Sequence Variation in a Nanobody Directed at an Alphaproteobacterial ABM Domain

The target was an ABM domain-containing protein from Alphaproteobacteria, and the binder was a nanobody (VHH). Structures and outcomes alike were computed, not measured: each binding change reflects how a structure prediction model scored that variant's interface.

Target sequence: MVVVVFEFIVNKNRDKDYFLEVEKLQNEIENAKGFISVARFVNKSTPGYYVSISSWEDEESVNRWHKNSKHIIAQNLGKKEIFSSFRIRVANVIRDYSDKKPREE

Starting nanobody sequence: QVQLQESGGGLVQPGGSLRLSCAASGSISGFQSMGWYRQAPGKQRELVAAILRDGSTYYADSVKGRFTISRDNAKNTVYLQMNSLKPEDTAVYYCTAFDFFRGRKYWGQGTQVTVSS

Here is the predicted structure of the unmutated complex.
């Protein structure tokens, strides 16, 4: 399982434009091969600072999704000016457990 | 899981009006966006109108000035008032709700709107 952490800063008064762009993209990501889930968060102390955390079956699935989404990221940063900056981390999950999914040894 | 149920579709003459309703099985105040998509025969599904949590609205260019989206949080219902209907508005209309933070999109089963003389 691979996790993608996508941090970005949304420009002042552009949150609604970003929400609509993400909603349109949601149809595509839900149908992407190897997609598991996504959750999104906003920094309470820093308006416009968002994080998405997505889970994927393998690195190949992430790479295929990134190839399909690169132009959208570039447009949001450049032409549309919806966000001013971003950072992406792609990581293998070493351990995965919860109150509903106990740690395995 | 939230269930969405559309109503108010039907057959109408060009220039006529219809009001679509979408009732949710639970509170709609937590969704960042609710709205309407439509799919005409042989076409891709398109976003028609959306209302965001802060009350701001979006409309596709093809419906601006003719359609109005609104919501009633107390009734957990979203409405689409469709005026000056044209034959090209003929489609199945789907209610949607978008939980941006949980990364989930909910769909109704659709209601048929037919604009024909």
């Amino acid at each position: 399982m691979v996790v993608v952490v996508f941090e970005f800063i949304v420009n002042k008064n552009r949150d609604k434009d970003y929400f609509l762009e993400v909603e349109k993209l949601q149809n595509e990501i839900e149908n992407a091969k190897g997609f598991i889930s996504v959750a999104r968060f906003v920094n309470k102390s820093t308006p416009g600072y968002y994080v998405s955390i997505s889970s994927w079956e393998d690195e190949e699935s992430v790479n295929r999704w990134h190839k399909n989404s690169k132009h959208i990221i570039a447009q949001n940063l450049g032409k549309k000016e919806i966000f001013s900056s971003f950072r992406i981390r792609v990581a293998n999950v070493i351990r995965d457990y919860s109150d509903k999914k106990p740690r395995e040894e | 899981q939230v269930q969405l149920q559309e109503s108010g579709g039907g057959l109408v003459q060009p220039g006529g009006s219809l009001r679509l309703s979408c009732a949710a099985s639970g509170s709609i105040s937590g969704f960042q966006s609710m709205g309407w998509y439509r799919q005409a025969p042989g076409k891709q599904r398109e976003l028609v109108a959306a209302i965001l949590r802060d009350g701001s609205t979006y409309y596709a260019d093809s419906v601006k000035g003719r359609f109005t989206i609104s919501r009633d949080n107390a009734k957990n219902t979203v409405y689409l008032q469709m005026n000056s209907l044209k034959p090209e508005d003929t489609a199945v209309y789907y209610c949607t709700a978008f939980d941006f933070f949980r990364g989930r999109k909910y769909w109704g089963q659709g209601t048929q709107v037919t604009v024909s003389s």

In the starting model, the nanobody lay across a helical face of the target and the edge of a neighbouring strand. CDR3 supplied most of the contacts. Its Phe100 sat among target residues Tyr18, Phe19, Val22, Arg40 and Tyr50, while Phe101 paired backbone to backbone with target Arg40. Phe98 lay against Val22, Glu23 and Gln26, and Lys105 formed a salt bridge with Glu23. From CDR2, Leu52 and Tyr58 rested on target Lys16 and Leu20, and from CDR1, Ser33 hydrogen-bonded to Glu23. Each variant below was compared with the parent sequence, meaning the best design up to that point.

1. The first variant combined two CDR3 swaps, F98Y and K105L. Phe98 had packed against target Val22, Glu23 and Gln26; Lys105 had paired with Glu23 and hydrogen-bonded to Asn27, and its backbone had bonded to Glu30. Together the swaps were predicted to be tolerated, with no real change, and the parent sequence was retained. Tyr98 kept the packing and added a hydrogen bond to target Arg40. Leu105 lost the salt bridge but still packed on Glu23 and Asn27 and kept the backbone bond to Glu30, which may have offset the missing charge.

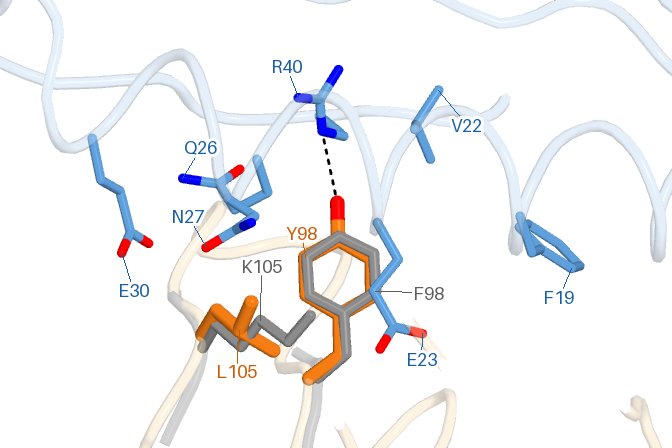
Close-up of F98Y and K105L, with the old side chains in gray, the new ones in orange and target residues, including Val22, Glu23, Asn27 and Arg40, in blue. Here and below, any dashes link polar atoms that lie close in one sampled model; the text goes by what most predictions agree on, which may be fewer bonds.

2. The next variant carried F98A and F100L, again in CDR3. Phe98 had the contacts just described, and Phe100 occupied the pocket lined by target Tyr18, Phe19, Val22, Arg40 and Tyr50. By the model, this pair was about as likely to bind as the parent sequence, which stayed in place. Ala98 kept only a marginal contact with Glu23, whereas Leu100 packed on Val22, Glu23 and Gln26. Leucine, also hydrophobic, may have covered part of the surface that Phe98 gave up.

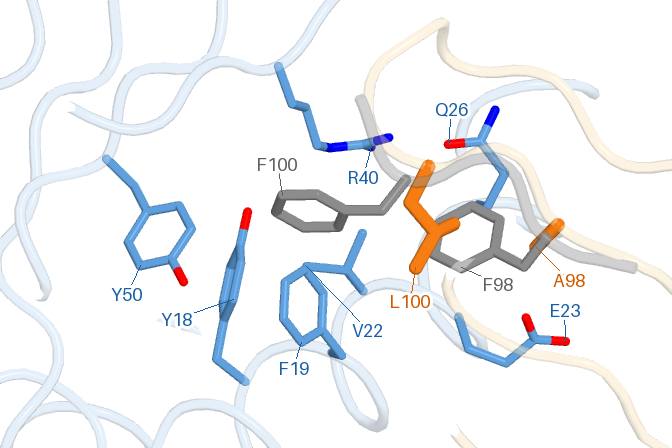
Close-up of F98A and F100L, with target residues Tyr18, Phe19, Val22, Glu23, Arg40 and Tyr50.

3. F101N was made alone. Phe101 had paired with the backbone of target Arg40 and laid its ring on Arg40, Phe41 and Val42. The swap was predicted to be tolerated, neither helping nor hurting noticeably, and was not carried forward. Asn101 preserved the backbone pairing and lost the packing, but its side chain hydrogen-bonded to the backbone of Arg40. That polar contact may have compensated for the lost ring.

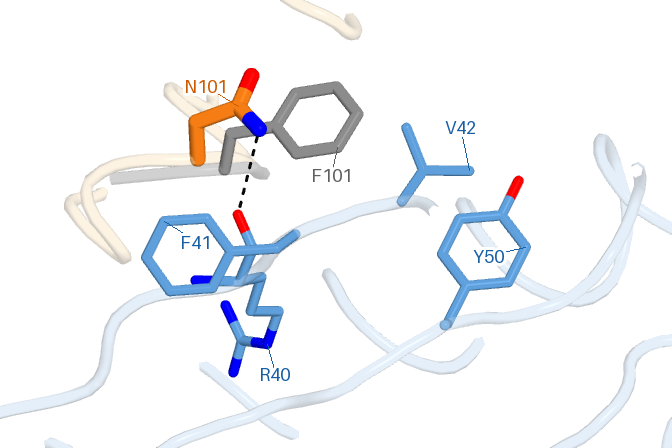
Close-up of F101N, with target residues Arg40, Phe41, Val42 and Tyr50.

4. This variant joined Q32P in CDR1 to Y58D in CDR2. Gln32 had made only slight contact with target Phe19, while Tyr58 had packed on Leu20. The combination was predicted to be severely damaging, and the parent sequence was kept. Pro32 packed on Phe19, and Asp58 stayed against Leu20 while forming a salt bridge with Lys24. The contacts therefore do not explain the loss, and the two swaps were not separated.

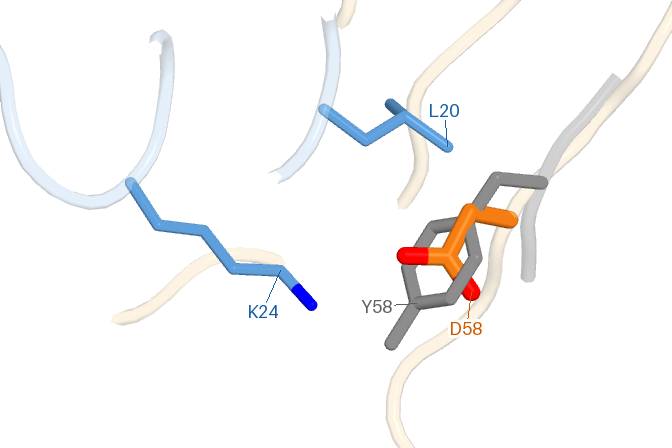
Close-up of Y58D, with target residues Leu20 and Lys24.

5. R104G removed a long, charged side chain from CDR3. Arg104 had only grazed target Gln26 and Glu30. The variant was less likely to bind, by the model, and the drop was plain; the parent sequence stood. Gly104 kept a faint contact with Glu30. So small a change in contacts explains little, although losing a positive charge near the acidic Glu30 may have contributed.

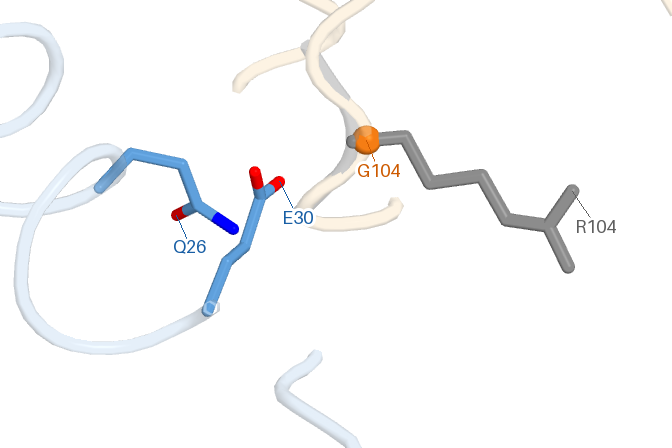
Close-up of R104G, with target residues Gln26 and Glu30.

6. Q32E in CDR1 was paired with F101Y in CDR3. Gln32 had barely met target Phe19; Phe101 had paired with the backbone of Arg40 and packed on Arg40, Phe41 and Val42. The pair was predicted to be clearly advantageous, and both swaps were carried into a new parent sequence. Glu32 made no steady contact, and Tyr101 reproduced the contacts of Phe101. Elsewhere, framework Tyr37 gained a hydrogen bond to Glu23 and Lys105 packed on Asn27, while Ser33 lost its bond to Glu23. These shifts may have helped, but the variant cannot show which swap mattered.

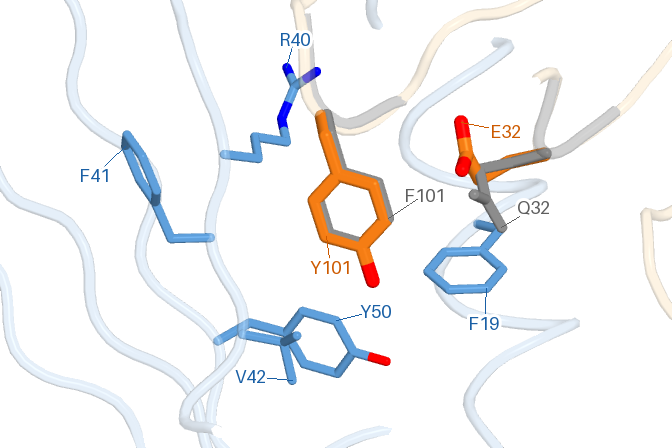
Close-up of Q32E and F101Y, with target residues Phe19, Arg40, Phe41, Val42 and Tyr50.

7. On this new parent, F98R and R104Q were introduced together. Phe98 still packed on target Val22, Glu23 and Gln26, and Arg104 still lightly approached Gln26 and Glu30. The model judged the variant far less likely to bind, and the parent sequence was unchanged. Neither new residue could be placed reliably, so there were no contacts to interpret. One possible reason is that Arg98 put a charge where a hydrophobic ring had faced Val22.

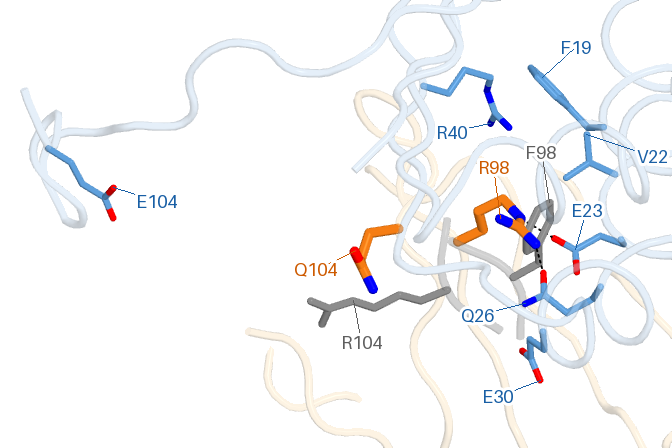
Close-up of F98R and R104Q, with target residues Phe19, Val22, Glu23, Gln26, Glu30, Arg40 and Glu104.

8. G103V and K105S altered the end of CDR3. The backbone of Gly103 had hydrogen-bonded to target Gln26, and Lys105 had bound Glu23 through a salt bridge and a hydrogen bond to its backbone, besides contacting Asn27 and Glu30. A large predicted loss followed, and neither swap was kept. The model gave no dependable placement for the variant. Serine is shorter than lysine and uncharged, and valine is bulkier than glycine; either difference may have contributed.

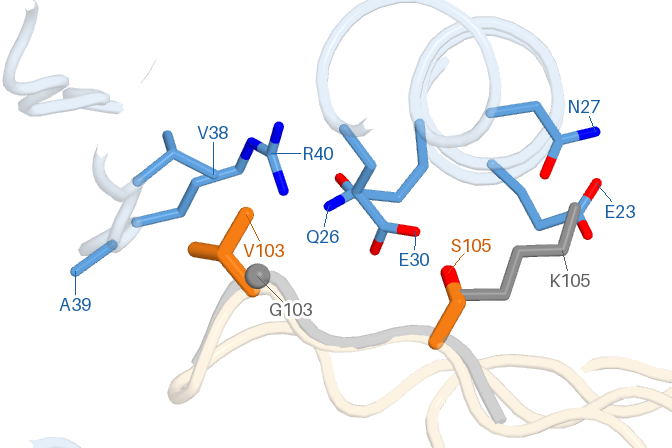
Close-up of G103V and K105S, the variant laid onto the earlier design's pose, with target residues including Glu23, Gln26, Asn27 and Glu30.

9. K105R tested the same position alone, exchanging one positive side chain for another. Lys105 had the Glu23, Asn27 and Glu30 contacts given above. The swap was predicted to be strongly damaging, and lysine was retained. Arg105 kept the salt bridge and the hydrogen bond to Asn27, but lost its packing on Asn27 and its backbone bond to Glu30. Charge alone was evidently not enough in the model; the bulkier arginine may have fitted less well.

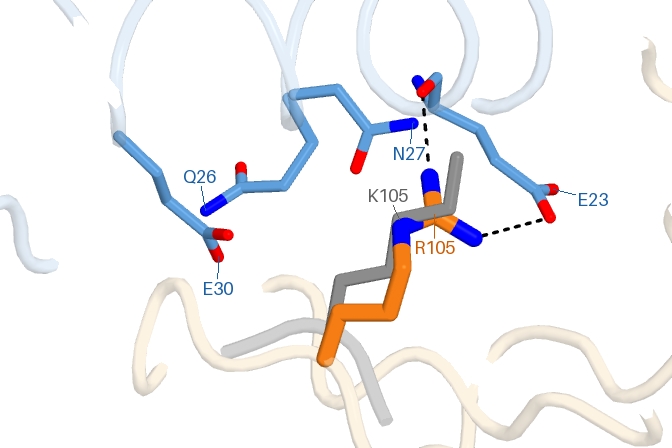
Close-up of K105R, with target residues Glu23, Gln26, Asn27 and Glu30.

10. Y101Q returned to the strand-pairing position. Tyr101 had combined backbone pairing to target Arg40 with packing on Arg40, Phe41 and Val42. The variant was less likely to bind, by the model, by a clear margin, so tyrosine remained. Gln101 held the backbone pairing but lost all the packing. Here the aromatic ring probably contributed something that the polar glutamine side chain did not replace.

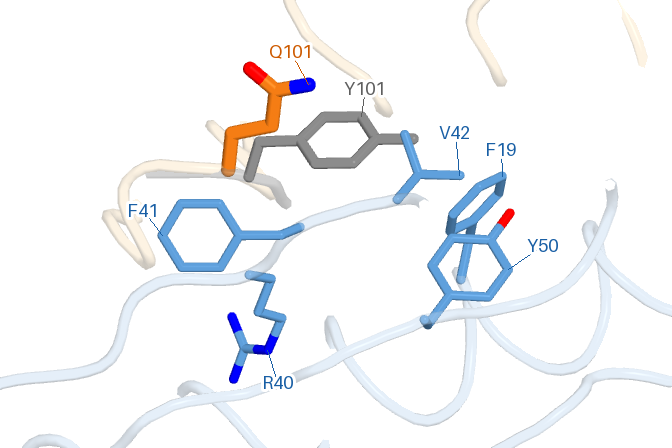
Close-up of Y101Q, with target residues Phe19, Arg40, Phe41, Val42 and Tyr50.

11. F100D and R102F were made together. Phe100 had filled the pocket formed by target Tyr18, Phe19, Val22, Arg40 and Tyr50, whereas Arg102 had only skimmed Val38. The prediction was heavily damaging, and the parent sequence was kept. Neither residue settled into a trustworthy position. A small, negatively charged aspartate is poorly suited to a largely hydrophobic and aromatic pocket, which may account for part of the loss; the share due to R102F is unknown.

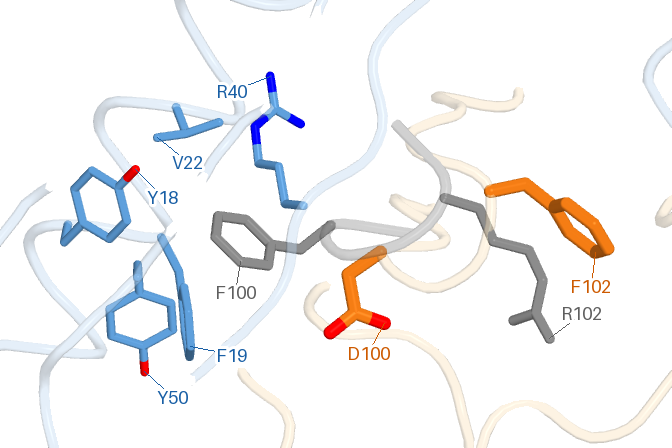
Close-up of F100D and R102F, the variant laid onto the earlier design's pose, with target residues Tyr18, Phe19, Val22, Arg40 and Tyr50.

12. Y58L in CDR2 accompanied F98W in CDR3. Tyr58 had packed on target Leu20, and Phe98 on Val22, Glu23 and Gln26. Together they were predicted to be damaging, plainly though not drastically, and were not carried forward. Trp98 actually gained packing on Phe19 and a hydrogen bond to Gln26, while Leu58 barely reached Leu20. The weaker CDR2 contact, or the loss of Tyr37's contacts with Glu23, may have outweighed those gains.

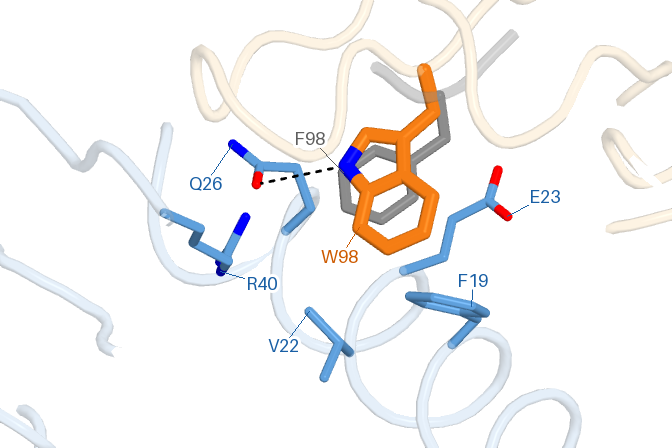
Close-up of F98W, with target residues Phe19, Val22, Glu23, Gln26 and Arg40.

13. F100Y was combined with R104N. Phe100 lay in its aromatic pocket, and Arg104 sat loosely near target Gln26 and Glu30. By the model, the pair was much less likely to bind, and the parent sequence stood. No reliable placement was obtained, so the contacts offer no explanation. R104N did remove a positive charge near Glu30, but this variant alone could not assign the loss to either swap.

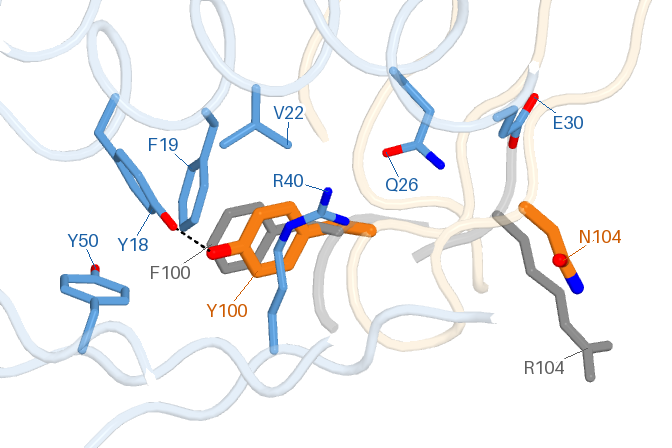
Close-up of F100Y and R104N, with target residues Tyr18, Phe19, Val22, Gln26, Glu30, Arg40 and Tyr50.

14. F98Y and F100I changed two of the loop's aromatic residues. Phe98 had packed on target Val22, Glu23 and Gln26, and Phe100 on Tyr18, Phe19, Val22, Arg40 and Tyr50. The result was predicted to be severely damaging, and both phenylalanines were retained. Tyr98 gained hydrogen bonds to Gln26 and Arg40, but Ile100 no longer packed on Tyr50, and Lys105 lost its contacts with Asn27 and Glu30. The non-aromatic isoleucine may have filled the pocket less well.

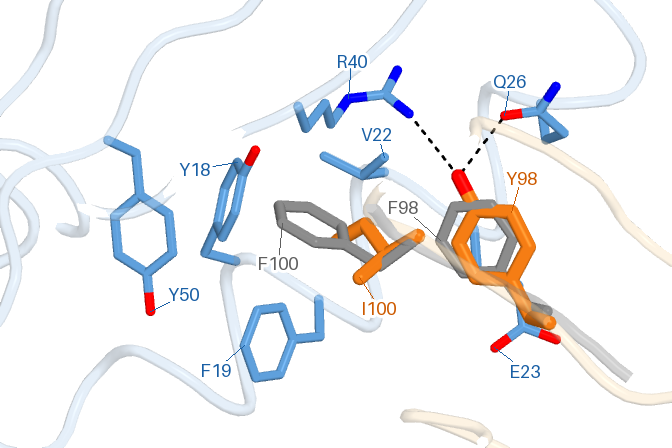
Close-up of F98Y and F100I, with target residues Tyr18, Phe19, Val22, Glu23, Gln26, Arg40 and Tyr50.

15. L52D was a single swap in CDR2, where Leu52 had packed on target Lys16. The model rated it less likely to bind, a plain loss, and leucine stayed. Asp52 formed a salt bridge with Lys16, as opposite charges allow, but the packing was gone. The new charge pair apparently did not make up for the lost hydrophobic contact.

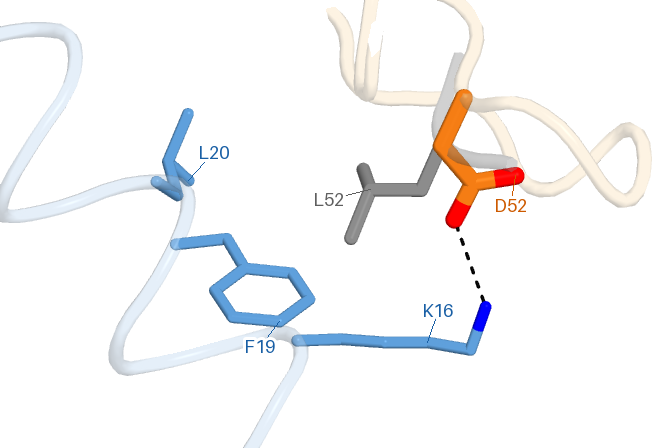
Close-up of L52D, with target residues Lys16, Phe19 and Leu20.

16. F100Y was then made alone. Phe100 had packed on target Tyr18, Phe19, Val22, Arg40 and Tyr50, with a backbone hydrogen bond to Arg40. The swap was predicted to be clearly advantageous and joined the parent sequence. Tyr100 kept every one of those contacts and added a hydrogen bond to Tyr18, a likely source of the gain. Since F100Y was favored alone, the loss seen when it accompanied R104N probably depended on the change at Arg104.

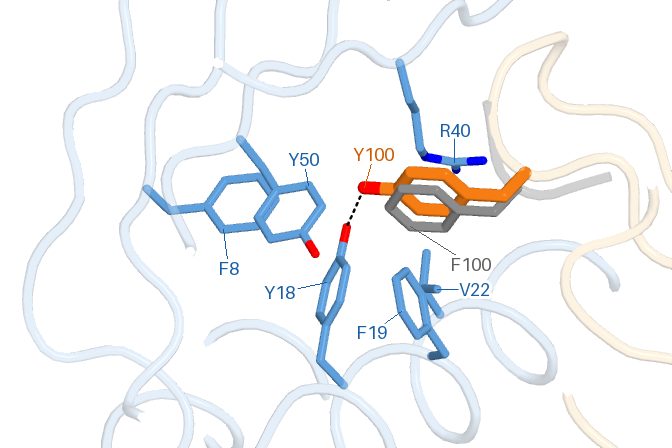
Close-up of F100Y, with target residues Phe8, Tyr18, Phe19, Val22, Arg40 and Tyr50.

The best design overall was this last variant, which carried Q32E, F100Y and F101Y. It was predicted to be far more likely to bind than the starting nanobody, and the model placed its interface with confidence.

Final nanobody sequence: QVQLQESGGGLVQPGGSLRLSCAASGSISGFESMGWYRQAPGKQRELVAAILRDGSTYYADSVKGRFTISRDNAKNTVYLQMNSLKPEDTAVYYCTAFDYYRGRKYWGQGTQVTVSS

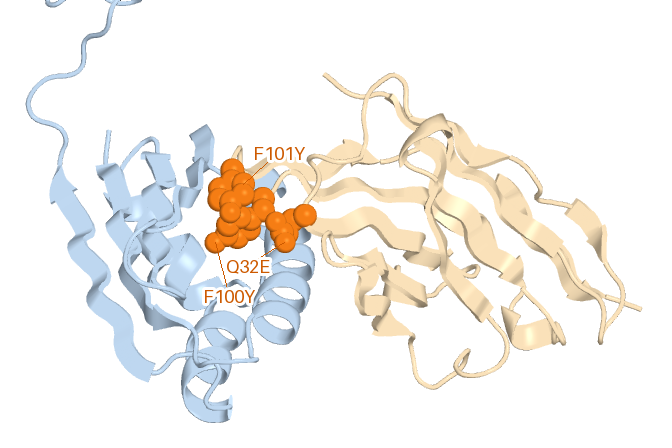
The whole final complex, with the target in pale blue, the binder in pale orange and the side chains that differ from the start as orange spheres.

Taken together, the predictions favor a binder that fills the target's pocket at Tyr18, Phe19, Val22, Arg40 and Tyr50 with an aromatic side chain at position 100, ideally tyrosine, which can also hydrogen-bond to Tyr18. Leucine was tolerated there alongside F98A in the starting background, but aspartate and isoleucine appeared only in damaging pairs. Position 101 should keep its backbone pairing with Arg40; tyrosine suited it in the improved design, where glutamine did not, although asparagine had been tolerated earlier.

At position 105, lysine is the safest choice. It meets Glu23, Asn27 and Glu30 together, and arginine's failure suggests that positive charge alone does not suffice, while leucine was tolerated in one pair. Arg104 is best left alone: glycine was damaging by itself, and the other replacements failed in pairs. In CDR2, a hydrophobic residue at 52 is favored over aspartate, and keeping Tyr58 against Leu20 is prudent, though its swaps were never isolated.

Position 98 is less certain. Phenylalanine served well, tyrosine and alanine were each tolerated in one pair, and arginine is best avoided. The contribution of Q32E also remains unresolved. Above all, the predictions caution against trading well-packed contacts for a new charge or hydrogen bond without checking what is lost around it.